Designing a nanobody against a bacterial response regulatory domain

The target was a bacterial protein containing a response regulatory domain, and the sequence used may be just one domain of it. The site combined strand residues, an adjoining loop and neighboring helices, offering both nonpolar and charged side chains.

Target: MDVLVAENDVSALSHIAELIQRLGHNVEKAGTAQVTLDIARENAFDLLFLDMSLPDMKAQELIEKLKELLPDIRIVTMTAVSTDELEKEIRTLGIVYYMSKPVSENILKDILDHISTIKKNGKVYLTSDHP

Starting nanobody: QVQLVETGGGLVQTGGSLRLSCKASGRNANSGIMGWFRQAPGKERDFVAKINSSGSDTTYADSVKGRFTISRDNASNMVYLLMNNLKPEDTAVYYCAAQLLDGYNIRGPEDYAYWGQGTQVTVSS

A model of the two together, with the target as the first chain:
């Protein structure tokens, strides 16, 4: 899959990106919301891992803008501070998974494997017999 | 990793009943959300029902509410669809589907990772 990671902590961003690449996916890195948007204008992605605490834009606003650019993108949010109210709000924006920091390698692998499987089924689903 | 196999389809008269079964096998087969979908010839695959991992939360399409019941037995990795008061418009191939990643926010059929091969249900007039 083509994966984008948006995370402002350089060490965390590099670590997550290395894991994703080692698991056999193409990965691009973004340190800010603006860089995330700039990359998304030029490239297509299947999946975004989005830190909720990017310095230059609220995550809700970024999610809305990204879905305009890439309507089919799946978004996984990452947050250090989680409340039930925040999770409910973010899920109404149509994200697929709400993840706590620090990022668990096992959860990351599970997410990537499930979404890869969904993508394979999406091909079968799209070939349905519709006149 | 995960395999889903549907059984229990067949031919039934209007007003009749059928019970579909879905056996899930593989790693973590009883975790996450299970659902039933159906596809009539020339139509898209439509949502029928879904059930959460514990069985405590069920959701139904309006067209089957009050007639169909989804249930699960996690000890046997089985999901069931009891279909009562069947109508000709219920005629379709019925598919079992799974999203086994706990906490995944399912937006539609595009978010189910695993699918069975389907079982035919035909409701005669």
């Amino acid at each position: 899959m083509d994966v984008l990671v948006a995370e402002n902590d350089v060490s965390a961003l590099s670590h997550i990106a290395e894991l994703i690449q080692r698991l056999g996916h193409n990965v691009e890195k973004a340190g800010t919301a603006q860089v995330t948007l700039d990359i998304a204008r030029e490239n297509a992605f299947d999946l975004l891992f989005l830190d909720m605490s990017l310095p230059d834009m609220k995550a809700q606003e970024l999610i809305e803008k990204l879905k305009e650019l890439l309507p089919d993108i799946r978004i996984v949010t990452m947050t250090a501070v989680s409340t039930d109210e925040l999770e409910k709000e973010i899920r109404t924006l149509g994200i697929v998974y709400y993840m706590s920091k620090p990022v668990s390698e096992n959860i990351l692998k599970d997410i990537l494997d499930h979404i890869s499987t969904i993508k394979k089924n999406g091909k079968v689903y799209l070939t349905s017999d519709h006149p | 990793q995960v395999q889903l196999v549907e059984t229990g389809g067949g031919l039934v008269q209007t007003g009749g009943s059928l019970r579909l079964s879905c056996k899930a096998s593989g790693r973590n087969a009883n975790s996450g959300i299970m659902g039933w979908f159906r596809q009539a010839p020339g139509k898209e695959r439509d949502f029928v029902a879904k059930i959460n991992s514990s069985g405590s939360d069920t959701t139904y399409a309006d067209s089957v509410k009050g007639r169909f019941t989804i249930s699960r037995d996690n000890a046997s990795n089985m999901v069931y669809l009891l279909m009562n008061n069947l109508k000709p418009e219920d005629t379709a191939v019925y598919y079992c589907a799974a999203q086994l990643l706990d906490g995944y926010n399912i937006r539609g059929p595009e978010d189910y990772a695993y699918w069975g091969q389907g079982t035919q249900v035909t409701v005669s007039s």

Numbering is sequential along each chain and follows no antibody scheme. The starting binder made most of its contacts through CDR3, which reached from the target's R91, V96 and Y97 across to its H114, T117 and N121. All structures and outcomes here were computed, and none was tested in the lab. Changes always refer to the binder, and each variant was built on the running best and compared with it.

1. Y112N, in CDR3, was strongly disfavored by the calculation. The tyrosine had only grazed the target's I118 and N121, yet with asparagine no reliable binding mode emerged. Such light contact hardly explains the loss, so the ring may have been supporting the loop's own shape.

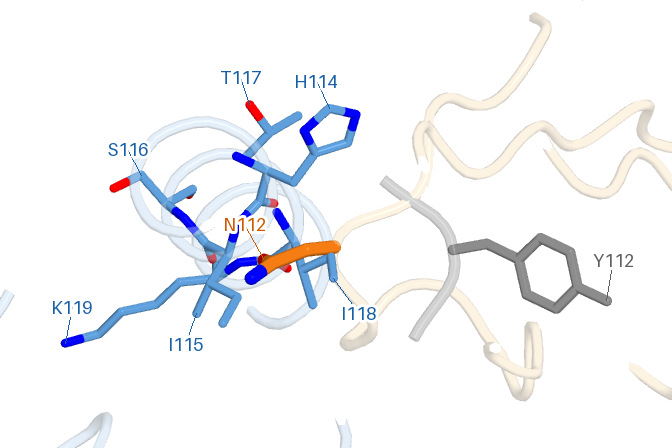
Y112N laid onto the earlier pose near target H114, T117 and I118, with the old side chain gray, the new one orange and target residues blue. Each close-up shows one of several predicted models, with close polar atoms joined by dashes; the text goes by what most predictions agree on, which may be fewer bonds.

2. The calculation disfavored N105T. This CDR3 asparagine had hydrogen-bonded to the backbone of target R91 and I95. Threonine kept the main-chain pairing with target V96 and made a hydrogen bond to R91, but lost the link to I95. The shorter, branched side chain probably could not bridge the target backbone as the amide had.

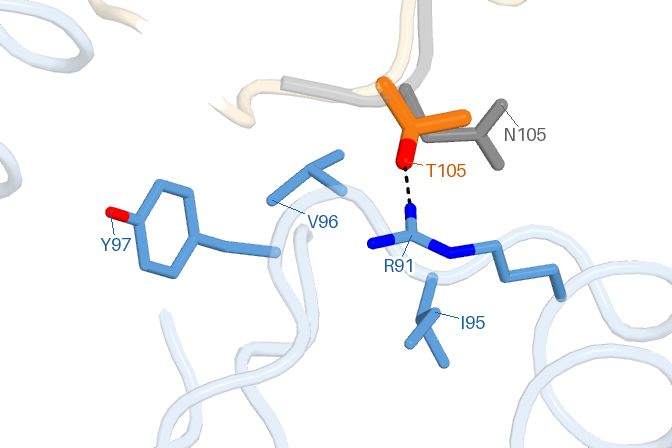
N105T with target R91, I95, V96 and Y97.

3. G103I, also in CDR3, was disfavored. Glycine had offered a backbone hydrogen bond to target R91, whereas isoleucine lay against V96, Y97 and H114. The binder's R27 and N28 picked up target D110, but its L101 lost target H114 and its D102 lost a backbone bond to Y97. The new packing apparently did not repay the disturbance.

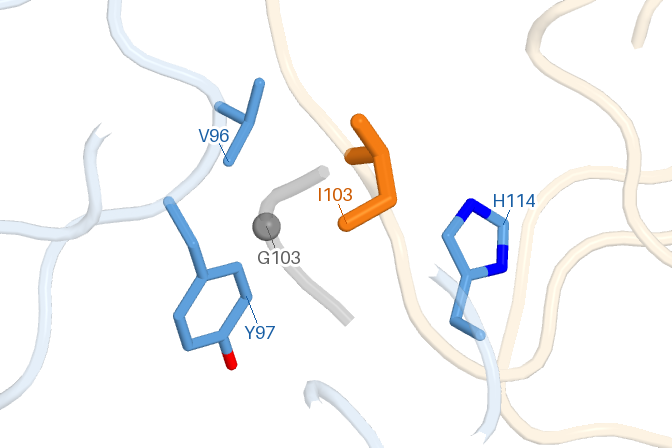
G103I with target V96, Y97 and H114, the old binder laid onto the new pose.

4. With A113L, the calculation turned sharply against the design. This CDR3 alanine had rested on target T117 while its backbone hydrogen-bonded to N121. The variant could not be placed with confidence, suggesting that leucine was too bulky so close to the helix.

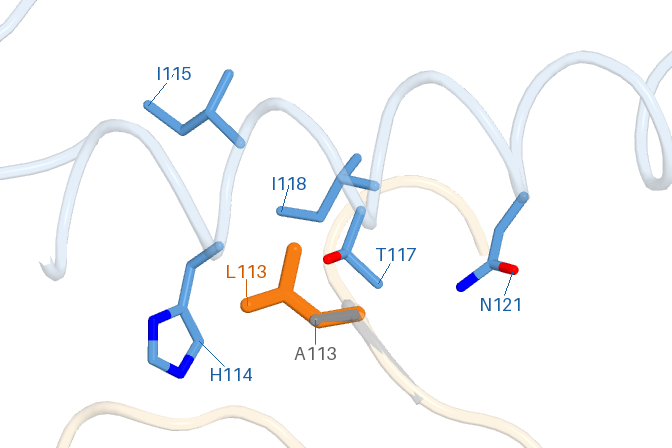
A113L laid onto the earlier pose near target T117, I118 and N121.

5. R107L was heavily disfavored. The CDR3 arginine had sat near the target's positively charged K67 and R74, but it also packed against G94 and V96. Removing the apparent repulsion left no dependable pose. Arginine's reach or its preference for solvent may have mattered more than the nearby charges.

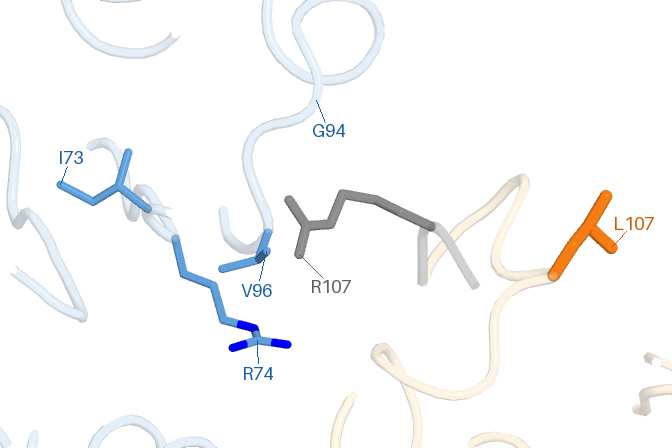
R107L laid onto the earlier pose near target R74, G94 and V96.

6. G103F was favored by the calculation and became the running best. In place of glycine's backbone bond to target R91, the ring packed against V96, Y97, I111 and H114. The pose shifted, and binder R27 formed salt bridges with target D110 and D113. Binder L101 and D102 lost the same contacts as with isoleucine, but the broad, flat ring reached I111 and probably filled the space between strand and helix well enough to compensate.

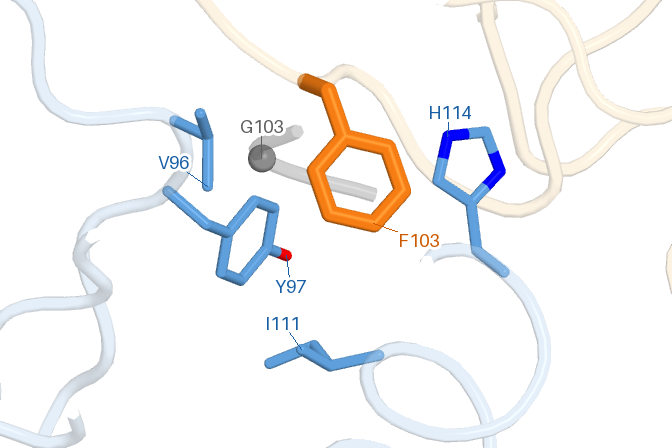
G103F with target V96, Y97, I111 and H114, the old binder laid onto the new pose.

7. Together, S54D/L100V/L101Y/Y104F were favored, and all were carried forward. Position 54, in CDR2, had no lasting target contact before or after. In CDR3, V100 stayed on target D110 and H114 but no longer touched D113. Y101 kept leucine's contacts, added packing against target I107 and hydrogen-bonded to D110. F104 gave up tyrosine's hydrogen bond to target E87 while keeping its packing and its main-chain pairing with V96. This variant alone could not show which change helped.

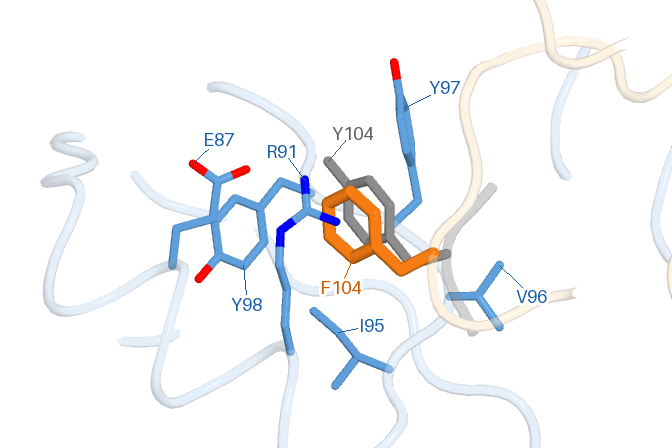
Y104F with target E87, R91, I95, V96, Y97 and Y98.

8. The calculation strongly disfavored F103R. The ring's packing against target V96, Y97, I111 and H114 gave way to a complex with no trustworthy pose. Burying a charge in this largely nonpolar patch was probably too costly.

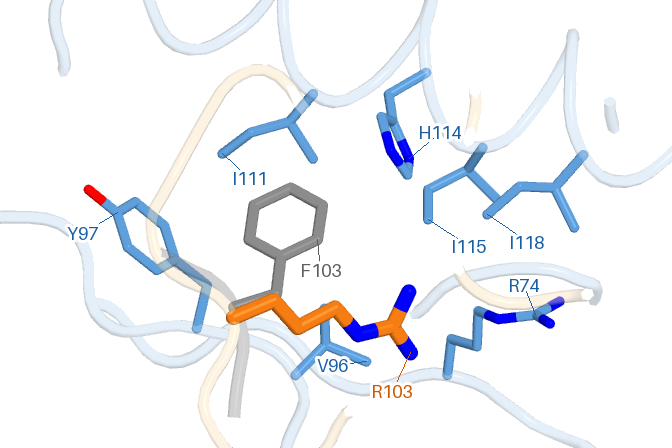
F103R laid onto the earlier pose near target V96, Y97, I111 and H114.

9. R27N, in CDR1, made no real difference to the calculation, so arginine stayed. It had formed a salt bridge with target D110 while lying near the like-charged K109, whereas asparagine made no persistent contact. Attraction and repulsion may have roughly canceled, or this contact may simply have contributed little.

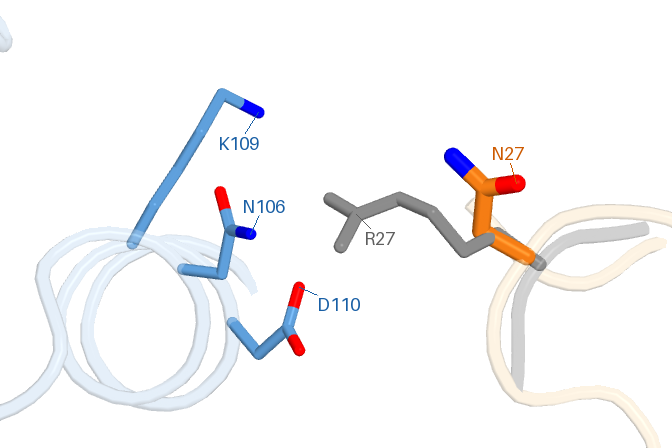
R27N with target N106, K109 and D110.

10. F103G, a return to the starting residue, was disfavored by a wide margin. Without the ring against target V96, Y97, I111 and H114, no convincing pose was found. Glycine had been workable at the start, so the loop as since altered seemed to depend on that packing.

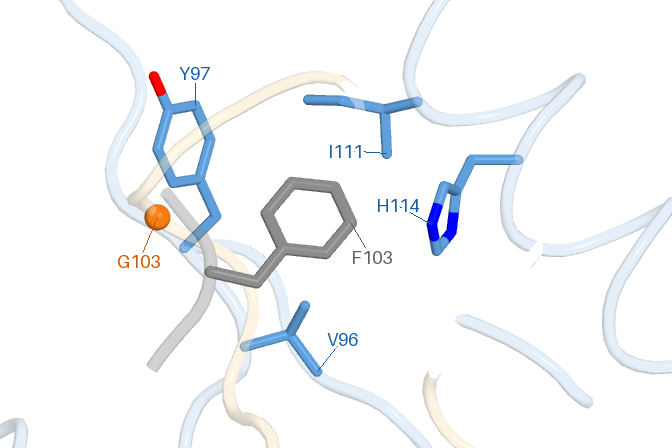
F103G laid onto the earlier pose near target V96, Y97, I111 and H114.

11. Q99R, at the start of CDR3, fared much worse in the calculation. Arginine lay against target H114 just as glutamine had, and binder P109 gained a contact with target Y125. These contacts do not explain the drop, though a positive charge may have been poorly accommodated beside the histidine.

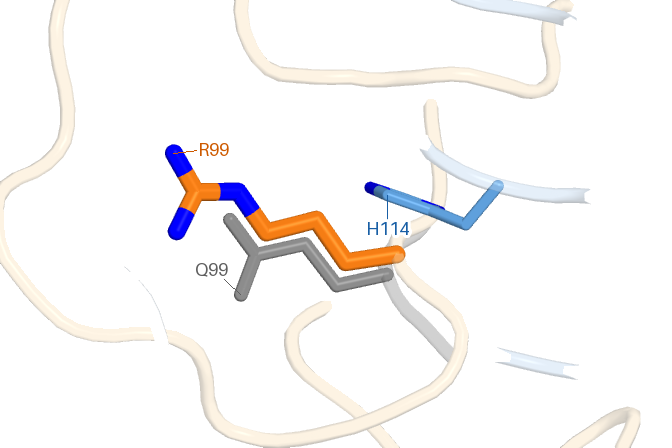
Q99R with target H114.

12. The combination R27Y/N28D/F103L/A113G was strongly disfavored and yielded no reliable pose. In CDR1, R27 and N28 had both engaged target D110, and the new aspartate could have repelled it. In CDR3, F103 had covered the nonpolar patch and A113 had touched target H114 and T117, and both became smaller. The blame could not be assigned to any one change.

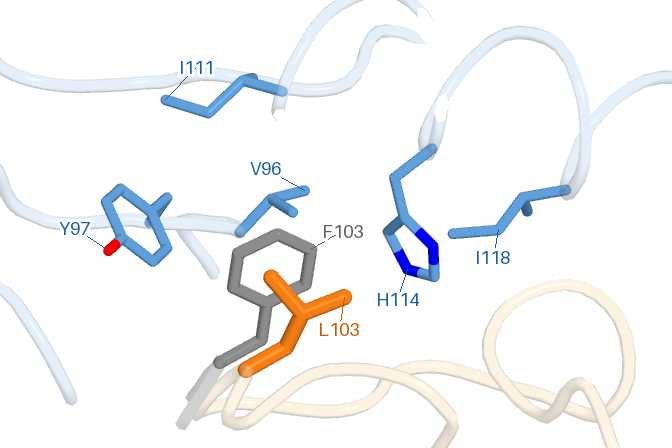
F103L with target V96, Y97, I111, H114 and I118.

13. Y101L was disfavored by the calculation. Leucine still packed against target Y97 and I111, but lost the contact with I107 and both the packing and hydrogen bond with D110. Because it undid just one change from variant 7, this supported a real contribution from tyrosine, probably through its longer reach and its hydroxyl.

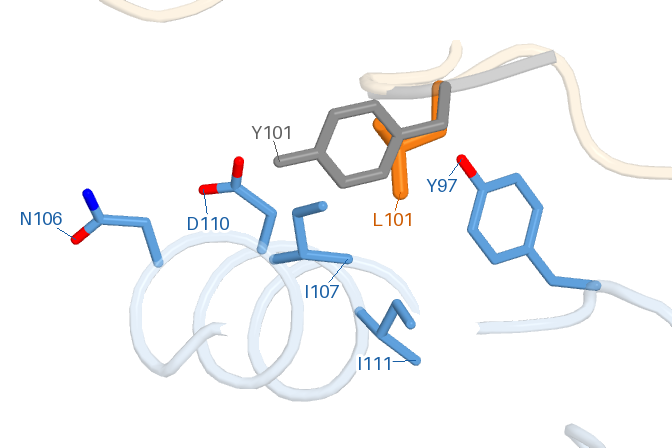
Y101L with target Y97, I107, D110 and I111.

14. The calculation favored Q99L, which joined the running best. Leucine packed against target H114, as glutamine had, and the backbones of binder V100 and D111 gained hydrogen bonds to that histidine. Binder F104 lost touch with target I95, and binder Y114 no longer packed firmly on H114. A compact nonpolar residue may have seated the loop better than either glutamine or arginine.

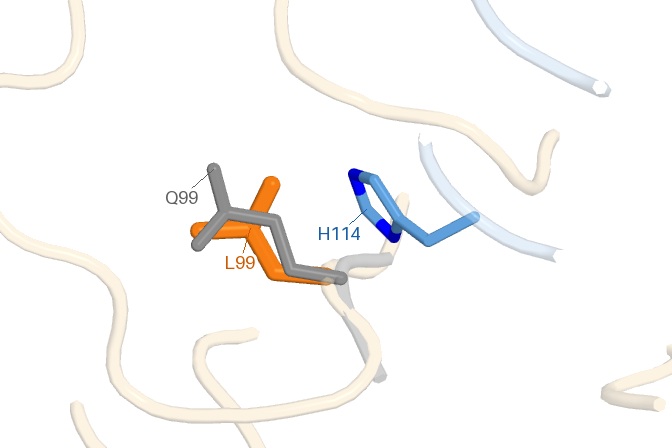
Q99L with target H114.

15. Y114H was neither favored nor disfavored to any clear degree, and tyrosine was kept. This CDR3 residue had only brushed target D113, H114 and T117, and histidine brushed T117 alone. That was consistent with a peripheral position able to accept another ring.

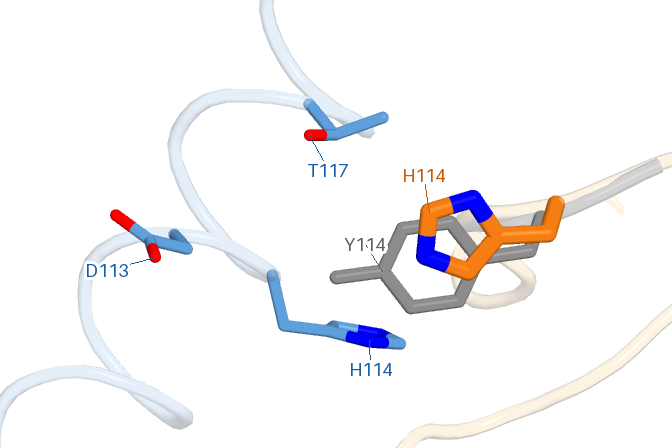
Y114H with target D113, H114 and T117.

16. F103T was heavily disfavored. Threonine packed against and hydrogen-bonded to target Y97 and made a backbone bond to R91, but lost the ring's contacts with V96 and H114. The pose shifted, and binder V100 came away from target D110 and H114. The new polar contacts seemed a poor substitute for a broad aromatic surface.

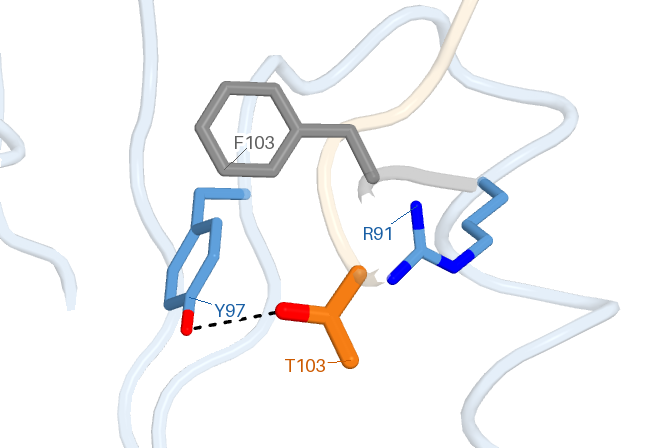
F103T with target R91 and Y97, the old binder laid onto the new pose.

17. R27S/Y101K/F104Y/A113N was strongly disfavored by the calculation, with no credible pose. The changes removed R27's salt bridge to target D110, put a charge where Y101 had packed on I107 and I111, restored a hydroxyl at 104 and enlarged A113 beside target T117. Earlier variants made positions 101 and 113 the likelier culprits, but neither change was tested alone.

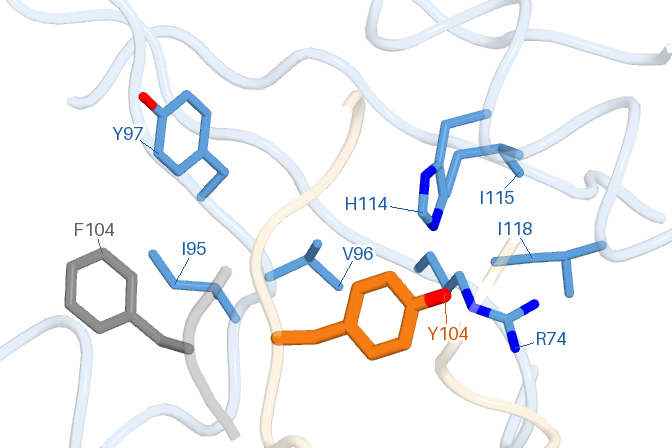
F104Y laid onto the earlier pose near target I95, V96, Y97 and H114.

The best design overall was variant 14, carrying S54D/Q99L/L100V/L101Y/G103F/Y104F. The calculation favored it far above the start and gave it a confident interface, although whether it really binds is unknown.

Final nanobody: QVQLVETGGGLVQTGGSLRLSCKASGRNANSGIMGWFRQAPGKERDFVAKINSDGSDTTYADSVKGRFTISRDNASNMVYLLMNNLKPEDTAVYYCAALVYDFFNIRGPEDYAYWGQGTQVTVSS

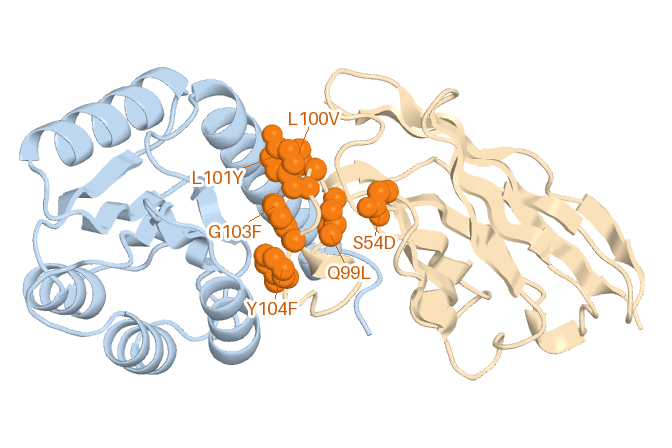
The whole final complex, with the target pale blue, the binder pale orange and the side chains that differ from the start as orange spheres.

For this target, the predictions favored an aromatic CDR3 spread between the V96–Y98 stretch and the helix bearing D110 and H114. On the binder, that meant phenylalanine at 103 against target V96, Y97 and H114, and tyrosine at 101 to pack on I107 and I111 while hydrogen-bonding to D110. Position 104 stayed aromatic throughout and paired its backbone with target V96. Leucine at 99 was preferred beside target H114, asparagine at 105 for reaching the target backbone, and a small alanine at 113 against T117. Binder D111 kept a salt bridge to target R74, though it was never varied, while positions 27 and 114 each tolerated a substitution.

The predictions argued against arginine at 99 or 103, a small or β-branched residue in place of the ring at 103, and extra bulk at 113. They also favored keeping the binder's Y112 and R107, even though one looked nearly idle and the other sat beside like charges.